Client: The target is a bacterial DUF4326 domain-containing protein: MPKRVQLKRTKGWKKPPECVVVARPTVFGNPWSLKDATASGLFTPEGAAEICVNEFRAWLTRDQSLPICRESEILVRLKSRRDELLKHLPELKGRDLACWCPEGSPCHADVLLEMANRE

The starting antibody Fv, numbered sequentially along each chain, is: VH: QVQLVQSGAEVKKPGASVKLSCKASGFTFDSFPLSWVRQAPGQGLEWMGEIIVHKGTTNYAQKFQGRVTITADTSTSTAYMELSSLRSEDTAVYYCARVYASLVEEGERKLSQYLDSWGQGTLVTVSS VL: DIQMTQSPSSLSASVGDKVTITCHASQGISGELAWYQQKPGKAPKPLIYAASILQSGVPSRFSGGGSGADYTLTISSLQPEDFATYYCQQSYSTPWTFGQGTKVEIK

Consultant: The structures and binding effects here are a model's predictions, plausible but unmeasured.

Client: The first step is heavy Y100->T in CDR-H3. The tyrosine rests against target I51 and hydrogen-bonds to N54. Give me a call: keep, cut, or indifferent?

Consultant: Keep; predicted binding improves, so this becomes the parent sequence. Threonine only grazes target F43 and I51, but salt bridges form from heavy R98 to target E50 and heavy E106 to target R77. Removing the ring may let the loop settle better.

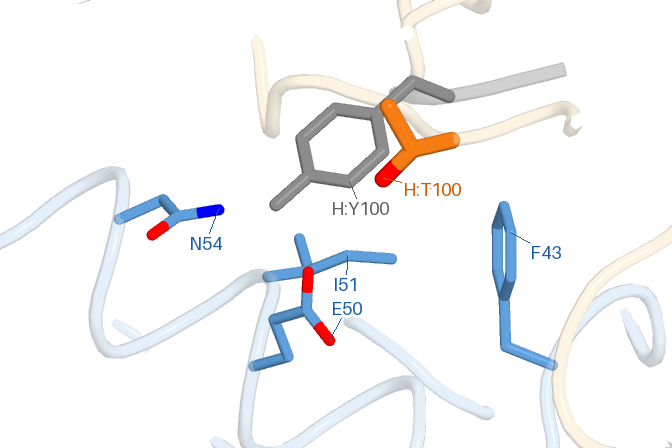
Heavy Y100->T near target F43, I51 and N54, with the old side chain gray, the new orange and the target blue. These views use one predicted model apiece and draw its polar contacts as dashes; a bond that most other predictions lack is treated as absent in the text.

Client: Heavy F32, in CDR-H1, touches target F43, G47 and E50; heavy L103, in CDR-H3, touches target W32, D36, A37 and E55. Say whether F32->Y with L103->N raises binding.

Consultant: It doesn't; it lowers predicted binding. The pose shifts, and the tyrosine hydrogen-bonds to target E50, which loses heavy R98. Asparagine bonds to target D36 but gives up the hydrophobic contacts. Either mutation could be responsible.

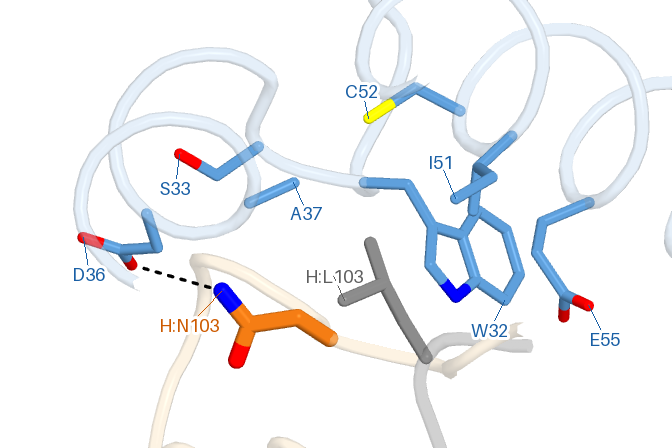
Heavy L103->N near target W32, D36 and A37.

Client: Heavy S31 hydrogen-bonds to target T44 through backbone and side chain, and heavy Q113 lies against target L42. If S31->Y and Q113->V were the only differences from the parent sequence, would binding remain the same?

Consultant: No, it is predicted to decrease sharply. The antibody shifts, tyrosine meets target E46 and G47 instead, and valine hardly reaches L42. Losing the T44 bonds is a plausible cause.

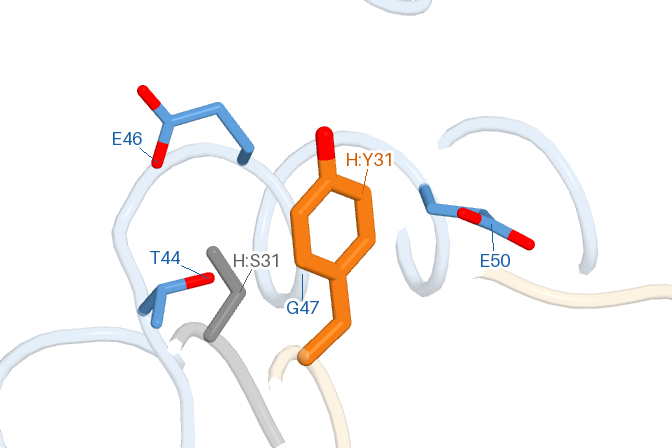
Heavy S31->Y near target T44, E46 and G47.

Client: Now heavy F32->Y, still beside target F43, G47 and E50, comes with light Q55->H, in CDR-L2, where glutamine has no lasting contact. Determine whether binding rises.

Consultant: No, it falls in the model. Histidine merely brushes target R62. Tyrosine again bonds to target E50 as heavy R98 lets go, suggesting competition for the carboxylate.

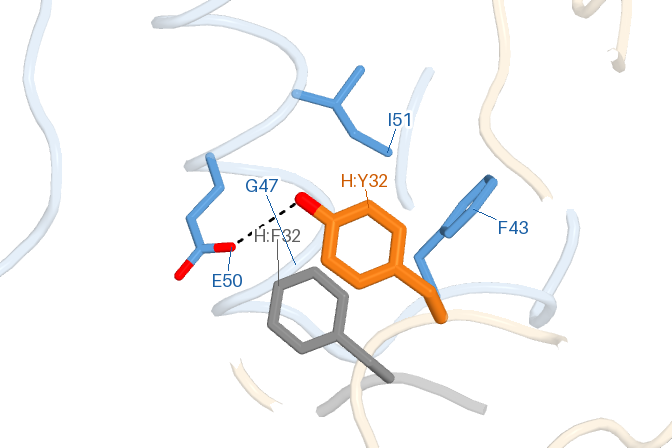
Heavy F32->Y near target F43, G47 and E50.

Client: Heavy D30 skims target T44, and light I53 skims target A58 and Q64. Is the variant with D30->G and I53->E a poorer binder than the parent sequence?

Consultant: No, it is a better predicted binder, and both mutations carry forward. The pose adjusts and the glutamate forms a salt bridge with target R62, while glycine stays marginal. That charge pairing is the likelier explanation, though it isn't isolated.

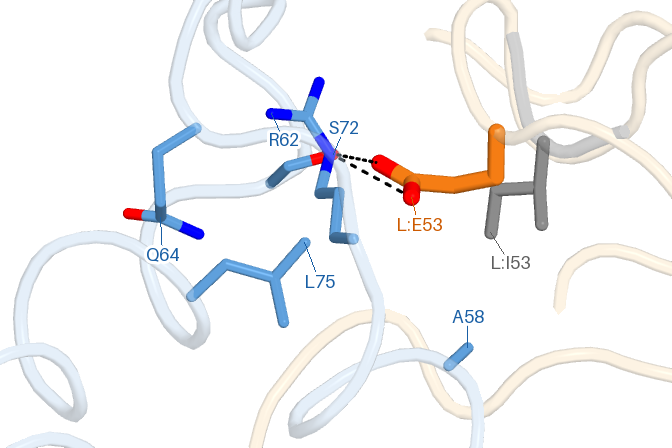
Light I53->E near target A58, R62 and Q64.

Client: Heavy A101 sits against target F43, and light L54 grazes target L66. Is it true that A101->I with L54->F would leave binding unaffected?

Consultant: No, modelled binding drops. Isoleucine adds target I51 and phenylalanine meets L66, but heavy S102 loses its hydrogen bond to target E55. The extra bulk may displace neighbors.

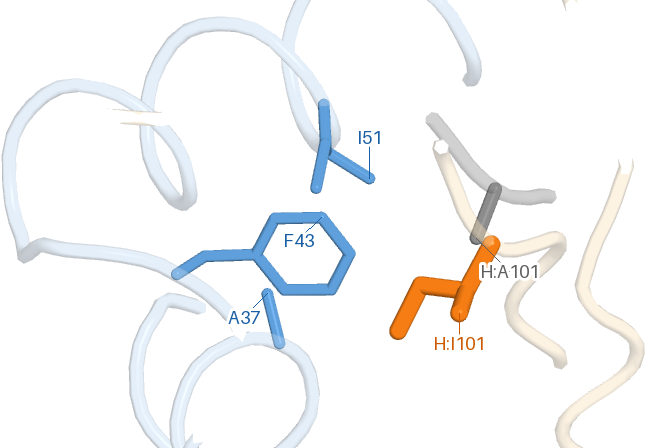
Heavy A101->I near target F43 and I51.

Client: In CDR-H3, heavy E105 brushes target I74, while heavy E106 touches it and pairs with target R81. Your call on E105->G with E106->H: keep, cut, or indifferent?

Consultant: Keep; computed binding improves, giving a new parent sequence. Histidine lies against target E71, heavy L103 gains target I51, and heavy V104 gains target E55 and I74. Shedding two negative charges near an acidic stretch may outweigh the lost salt bridge.

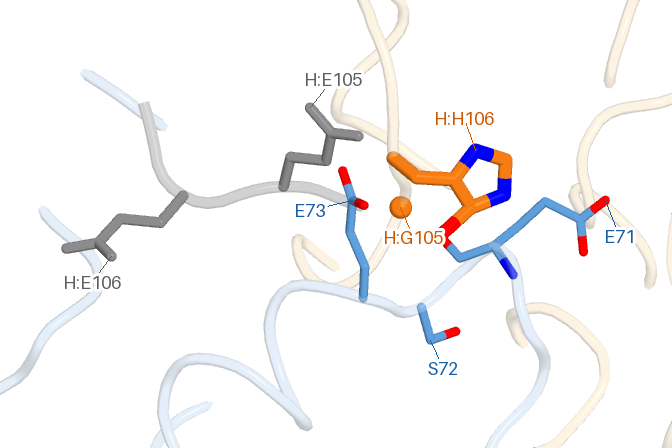
Heavy E105->G and E106->H near target E71, S72 and E73, with the old binder overlaid on the new pose.

Client: Heavy L103 nestles among target W32, A37, I51 and E55, and heavy G105 skims target E71. Say whether L103->W with G105->A raises binding.

Consultant: It doesn't; the prediction is much weaker. Tryptophan adds target C52 but loses the backbone bond to E55, and alanine makes no stable contact. The ring may be too large, or the loop may need glycine's flexibility.

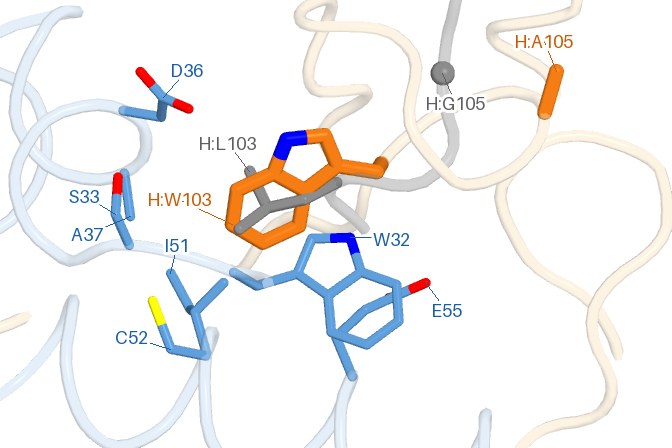
Heavy L103->W and G105->A, with target W32, I51, C52 and E55.

Client: Heavy S31 still bonds to target T44. If S31->L were the only difference, would binding remain the same?

Consultant: No, expect a large decrease. Leucine touches target T44, E46 and G47 but makes neither hydrogen bond. Nonpolar contact apparently cannot replace them.

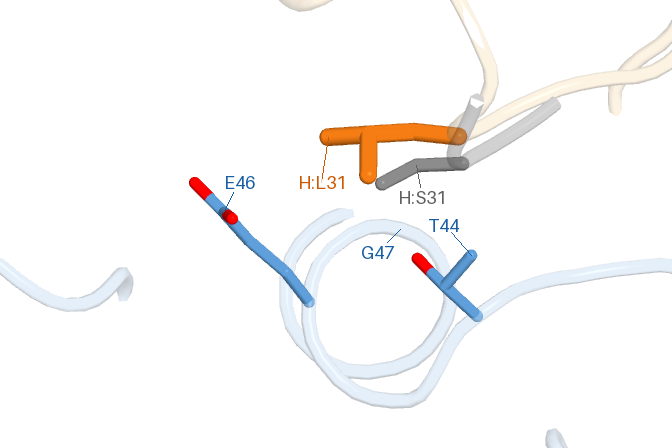
Heavy S31->L near target T44, E46 and G47.

Client: Heavy F32 covers target F43, G47, E50 and I51; heavy H54, in CDR-H2, touches target L42, F43 and T44. Determine whether binding rises after F32->R with H54->V.

Consultant: No, predicted binding falls steeply. Valine keeps histidine's partners. Arginine pairs with target E50 but abandons G47 and I51, and heavy R98 loses its bridge, so the new charge probably just replaces an existing one.

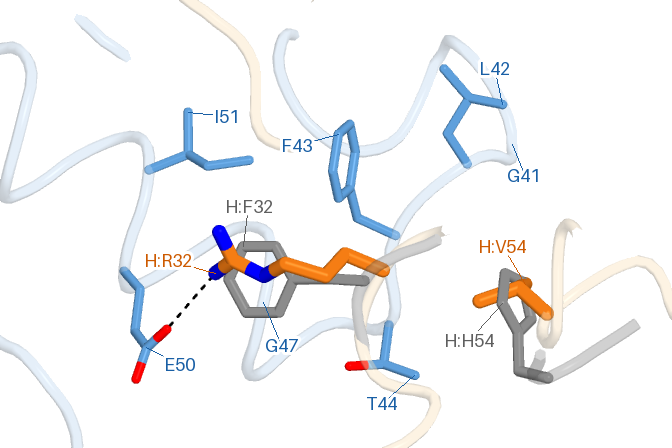
Heavy F32->R and H54->V near target L42, F43, T44 and E50.

Client: Next, heavy S31->L, at the target T44 bonds, joins heavy T100->W, where threonine grazes target F43 and I51. Is this a poorer binder?

Consultant: Yes, far poorer by prediction. The model cannot place the antibody reliably, so there are no contacts to interpret. Leucine was already costly alone, leaving tryptophan's share unknown.

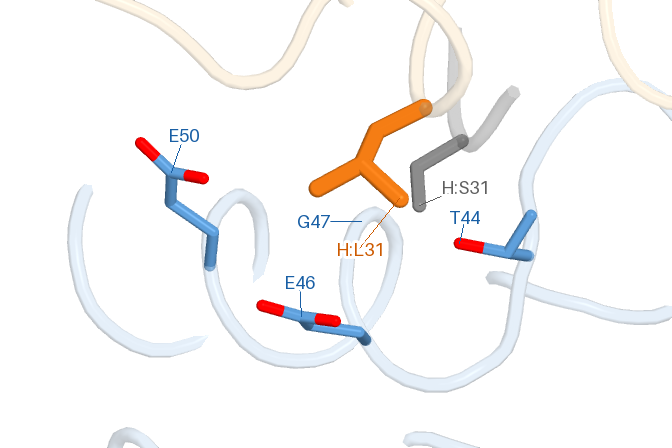
Heavy S31->L with target T44, E46 and G47.

Client: Heavy S102 hydrogen-bonds to target E55, and light E53 pairs with target R62. Is it true that S102->N with E53->D would leave binding unaffected?

Consultant: No, computed binding drops heavily. Both interactions survive, but the pose moves and heavy V104 leaves target E55, I74 and L75. Perhaps the shorter aspartate pulls the antibody out of position, though asparagine could contribute.

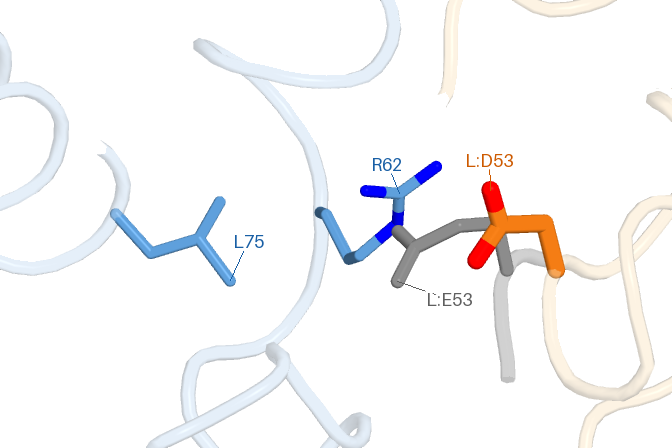
Light E53->D near target R62 and L75.

Client: And heavy S102->H alone, at that same bond to target E55: keep, cut, or indifferent?

Consultant: Indifferent; predicted binding is about flat, and serine stays. Histidine preserves the bond and reaches target L75, possibly offsetting the contacts heavy V104 loses.

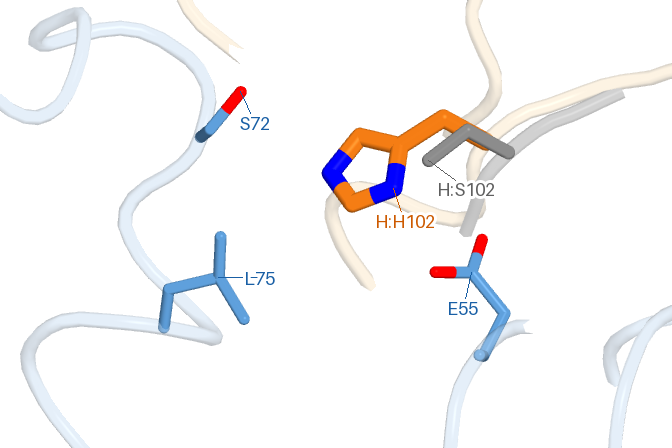
Heavy S102->H near target E55 and L75.

Client: Heavy F32 lies across target F43, G47, E50 and I51. Say whether F32->Y by itself raises binding.

Consultant: It doesn't; it greatly lowers modelled binding. The ring keeps its partners and the hydroxyl bonds to target E50, but heavy R98 again loses its salt bridge and heavy V104 loses contacts. That looks like a poor exchange.

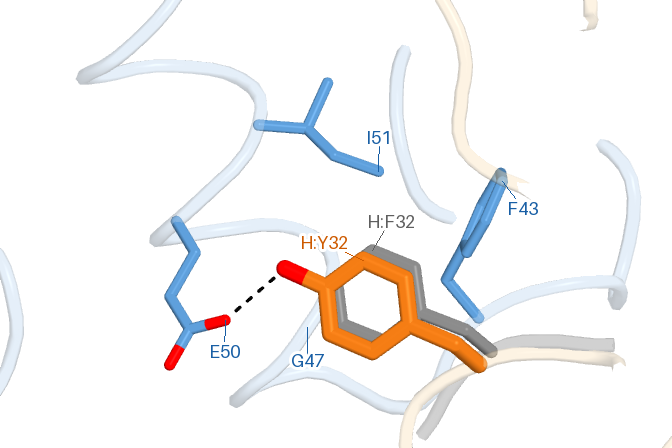
Heavy F32->Y near target F43, E50 and I51.

Client: Heavy T100 barely reaches target F43 and I51, and heavy S102 bonds to target E55. With only T100->L and S102->T, would binding remain the same?

Consultant: No, the model predicts a large decrease. The E55 bond persists, and leucine meets target I51 while heavy F32 loses it. Crowding is possible, but the contacts don't settle the cause.

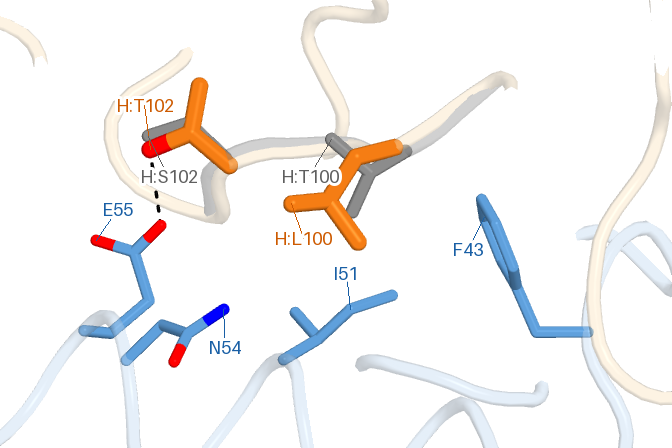
Heavy T100->L and S102->T near target I51 and E55.

Client: Heavy H106 rests on target E71; light G31, in CDR-L1, brushes target C69 and E71. Determine whether binding rises after H106->E with G31->S.

Consultant: No, it is expected to fall. Neither new residue holds a contact, and light A51 and S52 lose target C69. Glutamate may be repelled by E71, or serine may disturb the light chain's fit.

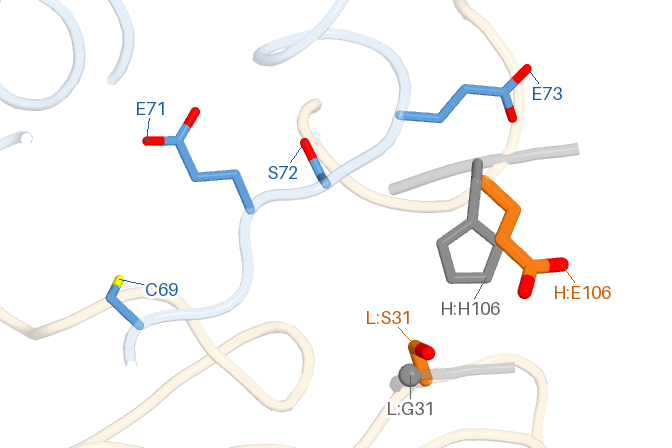
Heavy H106->E and light G31->S near target C69 and E71.

Client: Heavy S31 has its backbone and side-chain bonds to target T44. Is the S31->F variant a poorer binder than the parent sequence?

Consultant: Yes, a poorer predicted binder. Phenylalanine touches target T44, E46 and G47 and loses the side-chain bond. It keeps the backbone bond, which may explain why it costs less than leucine.

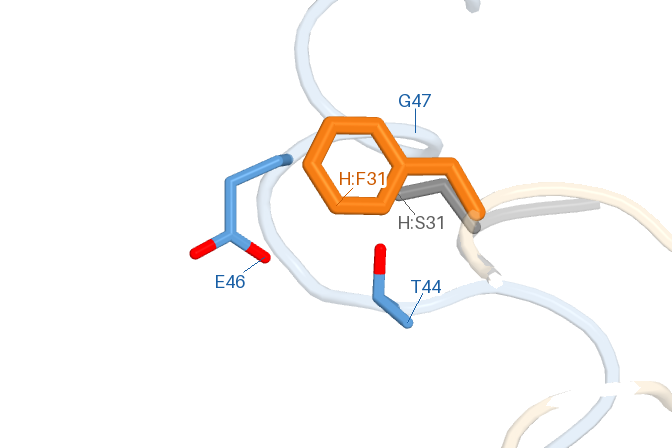
Heavy S31->F near target T44, E46 and G47.

Client: Which design comes out best?

Consultant: The one carrying heavy D30->G, Y100->T, E105->G and E106->H with light I53->E. It is predicted to bind far better than the start, with a confidently modelled interface: VH: QVQLVQSGAEVKKPGASVKLSCKASGFTFGSFPLSWVRQAPGQGLEWMGEIIVHKGTTNYAQKFQGRVTITADTSTSTAYMELSSLRSEDTAVYYCARVTASLVGHGERKLSQYLDSWGQGTLVTVSS VL: DIQMTQSPSSLSASVGDKVTITCHASQGISGELAWYQQKPGKAPKPLIYAASELQSGVPSRFSGGGSGADYTLTISSLQPEDFATYYCQQSYSTPWTFGQGTKVEIK

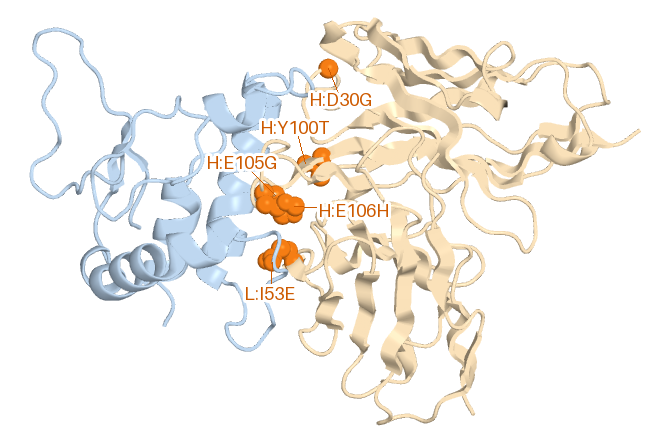
The final complex, target pale blue and binder pale orange, with mutated side chains as orange spheres.

Client: So what does this target want?

Consultant: The predictions favor serine at heavy 31 to bond with target T44, phenylalanine at heavy 32 over target F43 and I51, and heavy R98 paired with target E50. In CDR-H3 they favor small residues at heavy 100 and 101, serine or histidine at 102 for target E55, and leucine at 103 against target W32 and A37. Glycine and histidine at heavy 105 and 106 suit the acidic stretch around target E71, and glutamate at light 53 suits target R62. Several of these preferences rest on paired mutations.

They disfavor bulky replacements at heavy 31, side chains at heavy 32 that compete for target E50, and probably acidic residues facing target E71. An added contact is often a poor bargain when it displaces an existing hydrogen bond or salt bridge.